Designing a minibinder against a YCII-related domain-containing protein

A phenylalanine on a helix of this YCII-related domain-containing protein offers its aromatic ring to an 81-residue minibinder.

Target sequence: MATEQYFIIVPDLPSAPRLAVRPKHFAKISQESPTSLPRTLFGGAYLSSQPTPEATSTPEKWPFAGSSLVLELPAGSGEGAVKEWLKNDPYSTGGVWDWENARIFKFKAGVSNVKELSTGGAAAVATASGDGETEA

Starting binder: SNYYFFYFSEFLRKLRELINLIKSGNYSEEELRKKFEKVMEEARKDPDQAETLLYALGEFGKKSKVAKKLYYEVKKEFFGN

Computed backbone of the complex, before any changes:
């Protein structure tokens, strides 16, 4: 099946309740099939600064600024489908993501050196770019 | 650099493995219990992971009796029912 990819950067809203909503967000990600589309190829939170060694034991003190992720969809889906998929995410419905300031880029993966963090859907994960399970 | 980053990613990996095992419908009770206990070990390390596990099994439990039974075990252990 022909596919297309998108790179998304979505800032957190001011005073976003990211940590309160995060269990719902990760629960939704845990339900995603590694072989069904749309799927998250990579995801994570971006930070305003790197955490200090002390902060690494207290994730609620991390300086979260937003999310970044790579989605894969069927070819011809378009940016509108990306937006619809992500607007149903708990971070959207729960008031975390600032869609007014989001950026969505058509994406072509070039290089991946990210160590695989998941064994779910092992055949698909082993043969494709890693499917991130970090905060996104 | 990143003990919590790897630690949290381990939990999600094991959680996805558990969910995929249940969806497969092809497992022994021993295999299910082993996978579930691995997820529980991770969940005990961080309340955020325990809450994630509860939410995931709650949603999956709407369409899986096995997941619903595990949901109540998680609720009992971490949240006092």
């Amino acid at each position: 099946m022909a596919t297309e990819q998108y790179f998304i950067i979505v800032p957190d809203l001011p005073s976003a309740p990211r940590l309160a909503v995060r269990p719902k967000h990760f629960a939704k990600i845990s339900q995603e099939s590694p072989t069904s589309l749309p799927r998250t190829l990579f995801g994570g939170a971006y930070l305003s600064s790197q955490p200090t060694p002390e902060a690494t034991s207290t994730p609620e003190k991390w300086p979260f600024a937003g999310s970044s992720l790579v989605l894969e969809l069927p070819a011809g889906s378009g940016e509108g489908a990306v937006k619809e998929w992500l607007k149903n995410d708990p971070y959207s419905t729960g008031g975390v993501w600032d869609w007014e300031n989001a950026r969505i880029f058509k994406f072509k993966a070039g290089v991946s050196n990210v160590k695989e963090l998941s064994t779910g859907g092992a055949a698909a994960v082993a043969t494709a770019s890693g499917d991130g399970e970090t905060e996104a | 650099s990143n003990y919590y980053f790897f630690y949290f990613s381990e939990f999600l990996r094991k959680l996805r493995e558990l969910i995929n095992l249940i969806k497969s419908g092809n497992y022994s009770e021993e295999e299910l219990r082993k996978k579930f206990e691995k997820v529980m070990e991770e969940a005990r390390k961080d309340p955020d992971q325990a809450e994630t596990l509860l939410y995931a099994l709650g949603e999956f439990g709407k369409k899986s009796k096995v997941a619903k039974k595990l949901y109540y075990e998680v609720k009992k252990e971490f949240f006092g029912n």

That phenylalanine is the target's F26. In the starting design, the binder's helix 1 lies against F26 and S30, while its helix 3 meets R22, P23, K24, F26, A27 and Q31. All structures and binding effects here come from computation, not measurement. Each candidate is made from, and compared with, the reference: the best design so far. Mutations are always in the binder, and the residues they touch are the target's.

1. R16, on helix 1, packs against S30 and forms a salt bridge with E133. Does R16M increase predicted binding, decrease it or leave it unchanged? It increases greatly, and this candidate becomes the reference. The binder adopts a different pose, with M16 against S30 and E32. A flexible, uncharged chain may fit here well enough to outweigh the lost salt bridge.

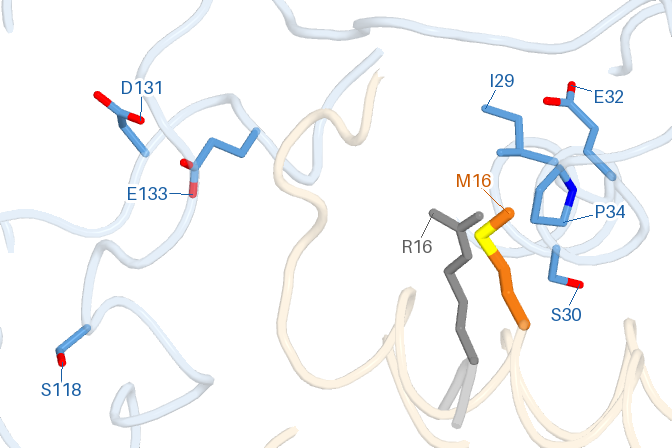
R16M near target S30, E32 and E133, with the old side chain gray, the new one orange and target residues blue. Each close-up shows one of several predicted models, with close polar atoms joined by dashes; the description keeps to bonds found in a majority of the models.

2. N2, in the opening loop, has no steady contact, while Y55 on helix 3 rests on P23 and K24. What is the call on N2W with Y55N: keep, cut or indifferent? Cut; predicted binding worsens sharply. No reliable pose emerges. Losing a broad ring against proline is a plausible cause, but the two mutations are not separated.

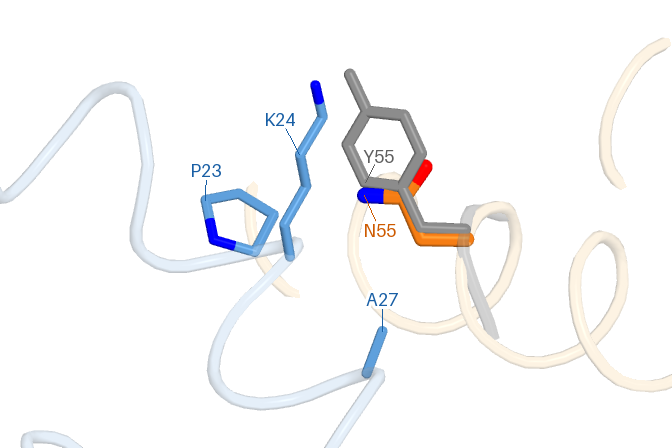
Y55N, laid onto the reference pose, near target P23, K24 and A27.

3. F8, in the loop, grazes T40, and I19 on helix 1 packs against S30. Is F8Y with I19R predicted to be affinity-enhancing, affinity-reducing or neutral? Strongly affinity-reducing. Y8 reaches F26 and R19 hydrogen-bonds to Q31, but the pose shifts and three contacts go: Y7 with V114, L12 with S30 and M16 with E32. The gains apparently do not repay that packing.

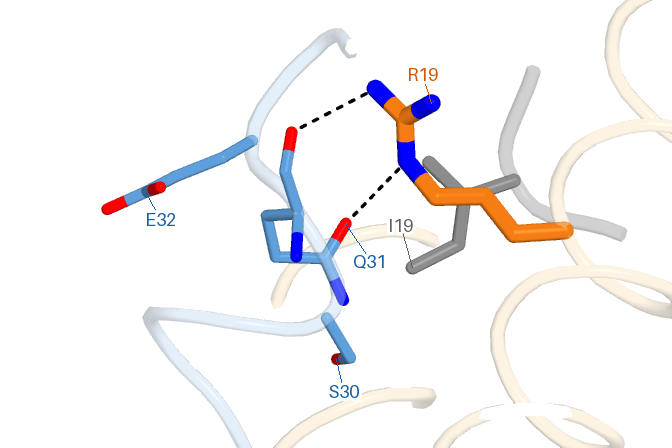
I19R near target S30, Q31 and E32.

4. M16 lies against S30 and E32. How does M16W affect predicted affinity? It falls steeply, and the binder has no dependable placement. A rigid double ring probably cannot follow the path that methionine takes.

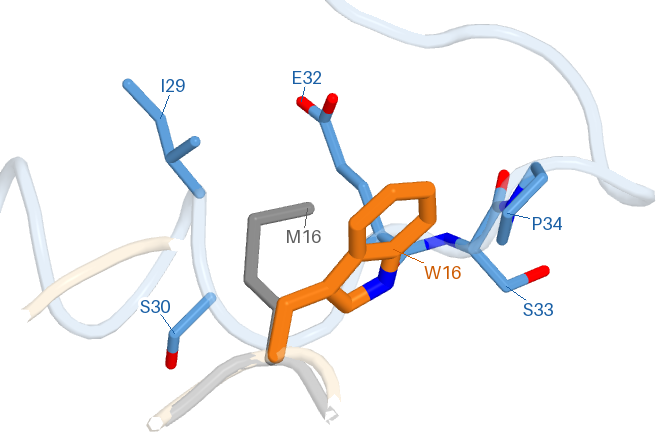
M16W, laid onto the reference pose, near target S30, E32 and P34.

5. T52, on helix 3, touches P23, F26 and A27. Is predicted binding increased, decreased or unchanged by T52M? Greatly decreased, with no trustworthy pose. Threonine is compact, and a longer chain may hold the two helices apart.

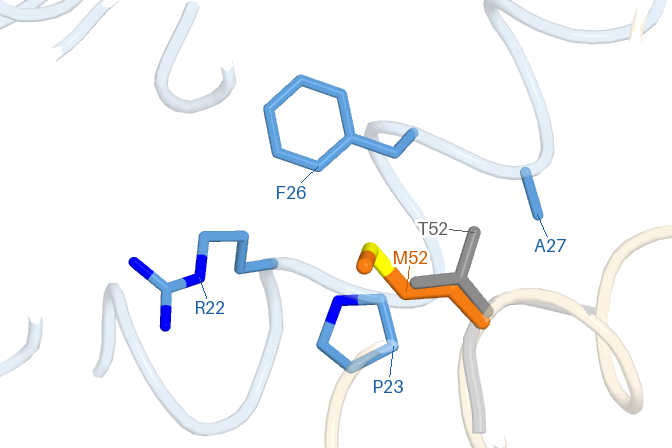
T52M, laid onto the reference pose, near target P23, F26 and A27.

6. I19 packs against S30, and K23, a turn further along helix 1, hydrogen-bonds to the backbone of Q31. Keep, cut or indifferent on I19Y with K23E? Cut; modelled binding is far worse, and the pose is uncertain. Glutamate cannot donate lysine's hydrogen bond, and tyrosine may crowd S30, so either could be responsible.

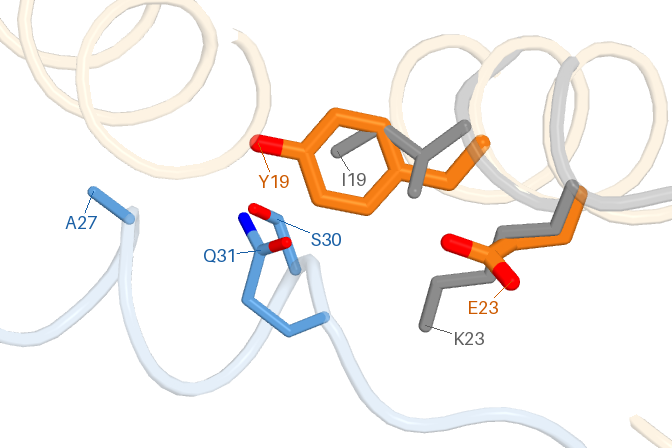
I19Y and K23E, laid onto the reference pose, near target A27, S30 and Q31.

7. I19 presents a branched hydrocarbon to S30. Is I19N expected to enhance affinity, reduce it or be neutral? To reduce it. N19 hydrogen-bonds to the side chain and backbone of S30, while the pose shifts and Y7 leaves V114. Polar groups give up water to make such bonds, so nonpolar packing may be worth more here.

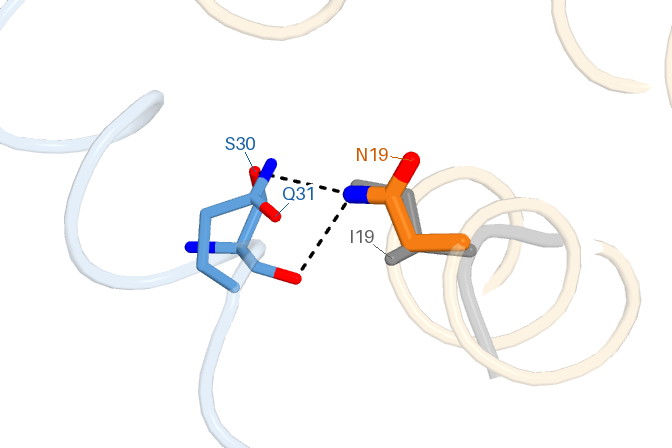
I19N near target S30 and Q31.

8. Y7, in the loop, touches V114, and S9 on helix 1 touches T134. What do Y7D and S9M do to predicted affinity? It decreases. In a shifted pose, M9 meets A122 and F8 gains F26, but D7 finds no steady partner. The lost aromatic surface may matter, though neither mutation is tested alone.

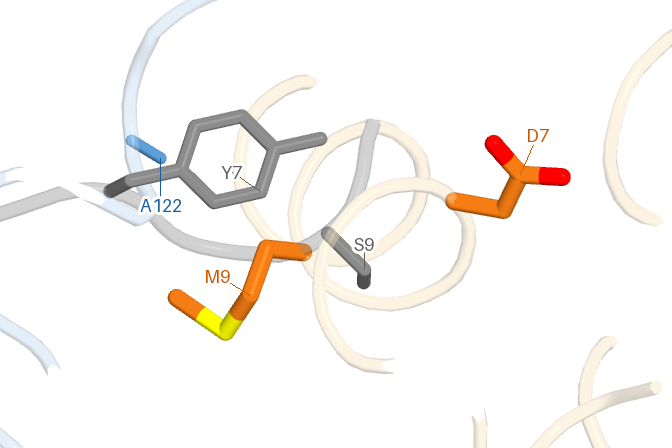
Y7D and S9M near target A122, with the old binder laid onto the new pose.

9. N20 on helix 1 rests on S33, and E51 on helix 3 on P23. With N20V and E51Y, does predicted binding rise, fall or stay level? It falls. Y51 still touches P23 and D48 joins it, but V20 has no lasting contact, and M16 loses E32 as the pose moves. Weaker contact with the target's E32–S33 loop may be the cost.

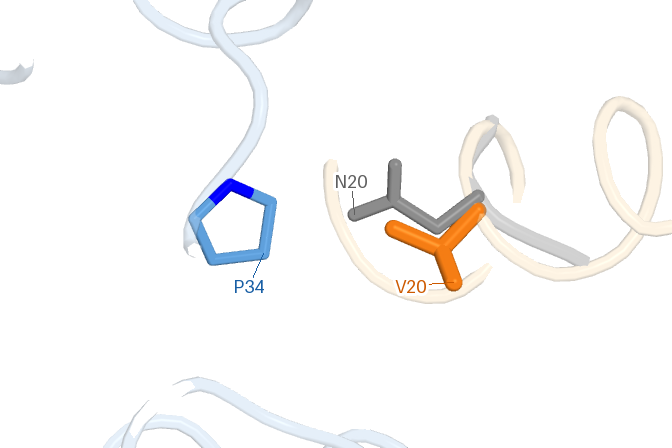
N20V near target P34, with the old binder laid onto the new pose.

10. I19 sits against S30. Is I19L one to keep, cut or treat with indifference? Cut; predicted binding worsens greatly, and no convincing pose is found. Leucine has the same size and similar hydrophobicity, which suggests that isoleucine's branching close to the backbone matters.

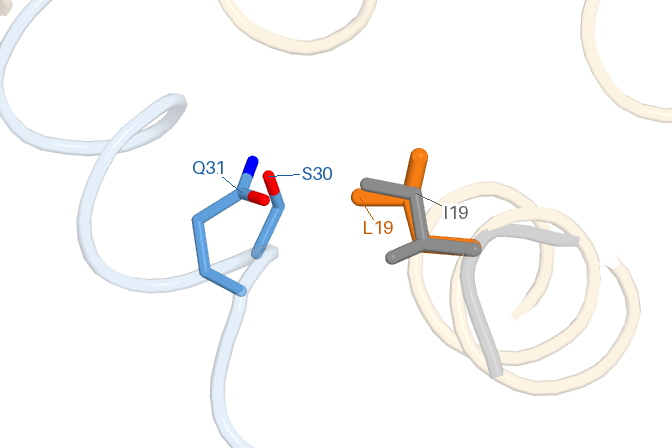
I19L, laid onto the reference pose, near target S30 and Q31.

11. M16 spans S30 and E32. Is M16H affinity-enhancing, affinity-reducing or neutral in the prediction? Strongly affinity-reducing, without a settled pose. Histidine and tryptophan both fare poorly, so this position seems to prefer a flexible chain to a ring.

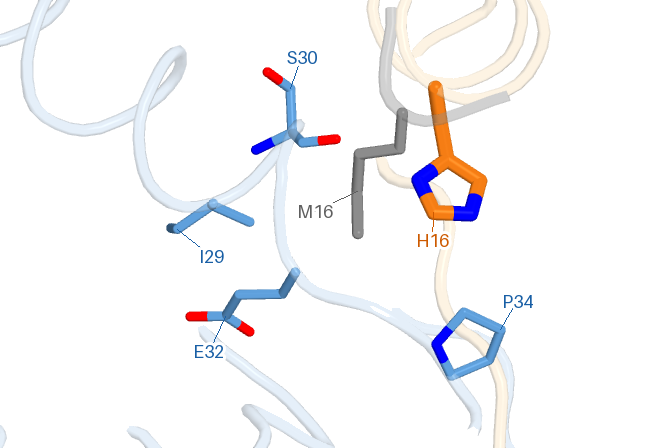
M16H near target I29, S30, E32 and P34.

12. Y4, in the loop, only brushes L41, while A56 on helix 3 packs against A27. What effect do Y4V and A56L have on computed affinity? It drops sharply, and the binder cannot be placed with confidence. Leucine may be too bulky where two alanines meet, although Y4V could contribute.

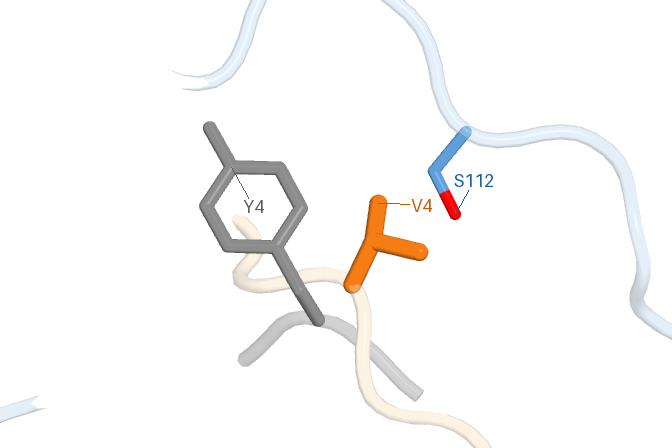
Y4V, laid onto the reference pose, near target S112.

13. N20 touches S33. Does N20K leave predicted binding increased, decreased or unchanged? Greatly decreased. K20 makes no steady contact, and the shifted binder gains F8 against I29 but loses L12 against F26 and M16 against E32. Like valine, lysine does not hold S33, which hints that a short polar side chain suits this loop.

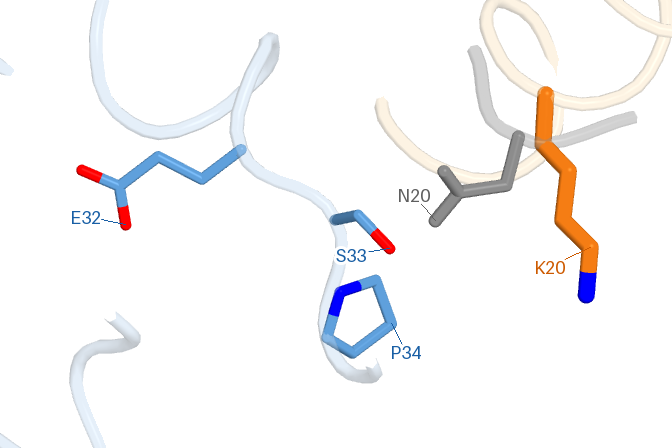
N20K near target E32, S33 and P34.

14. On helix 3, D48 forms a salt bridge with R22, and A56 packs against A27. Keep, cut or indifferent on D48E with A56S? Keep; predicted binding improves, and this is the new reference. In a shifted pose, the longer E48 retains the salt bridge and also packs against R22 and P23. S56 stays on A27 and hydrogen-bonds to S30 and Q31, including a backbone bond to Q31. Each seems to add contacts while preserving the old one, and their shares are unknown.

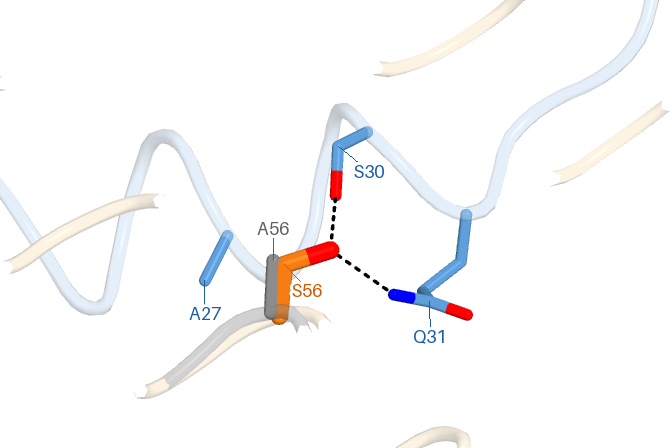
A56S near target A27, S30 and Q31.

15. F5, in the loop, skims L41, and Y55 packs against P23 and K24. Is F5Y with Y55Q predicted to enhance affinity, reduce it or be neutral? To reduce it greatly. The pose shifts, Y5 has no steady partner, and Q55 only grazes P23, K24 and A27. Both amide replacements of Y55 point to a role for its ring, though each comes with another mutation.

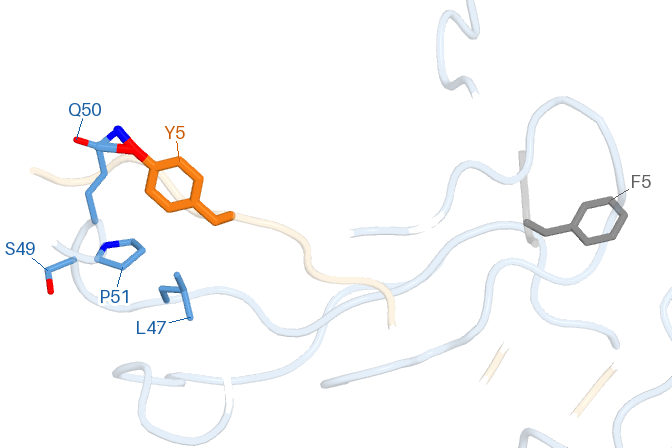
F5Y near target L47, S49, Q50 and P51, with the old binder laid onto the new pose.

16. E17 on helix 1 has no steady contact, and F60 on helix 3 lightly touches Q31. How do E17R and F60A affect predicted affinity? It increases, and this candidate becomes the reference. R17 just reaches T134 and A60 still brushes Q31, so their own contacts explain little. As the pose shifts, I19 moves from S30 to Q31, and E59 also packs against Q31. Removing the bulky ring may permit this, but neither mutation is isolated.

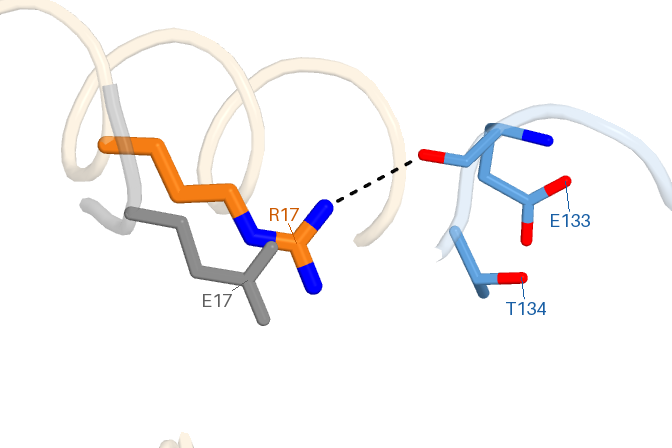
E17R near target E133 and T134.

The best design overall is candidate 16, carrying R16M, E17R, D48E, A56S and F60A. It is predicted to bind far better than the start, with a confidently modelled interface.

Final binder: SNYYFFYFSEFLRKLMRLINLIKSGNYSEEELRKKFEKVMEEARKDPEQAETLLYSLGEAGKKSKVAKKLYYEVKKEFFGN

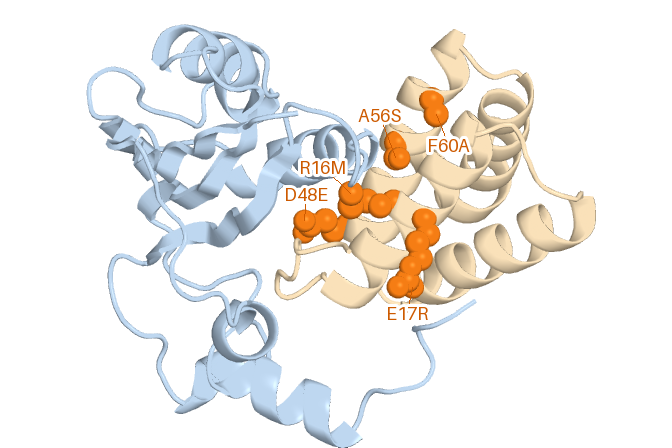
The final complex, with the target pale blue, the binder pale orange and side chains that differ from the start as orange spheres.

The predictions favor a close fit along the target's R22–Q31 stretch and the loop after it. The binder's F8, L12 and T52 cover F26, while L12, L15 and M16 pack around S30. On helix 1, the preferred side chains are flexible methionine at 16, isoleucine at 19 and asparagine at 20, where it reaches S33 and the backbone of E32. K23 supplies hydrogen bonds to Q31.

On helix 3, the predictions favor an acidic residue at 48 facing R22 and compact threonine at 52. With less certainty, because the mutations come in pairs, they favor an aromatic ring at 55 over P23 and K24, and a small hydroxyl-bearing residue at 56 beside A27, S30 and Q31. They argue against rings at 16, leucine or asparagine at 19, lysine at 20, extra length at 52, and new hydrogen bonds that come at the expense of existing packing.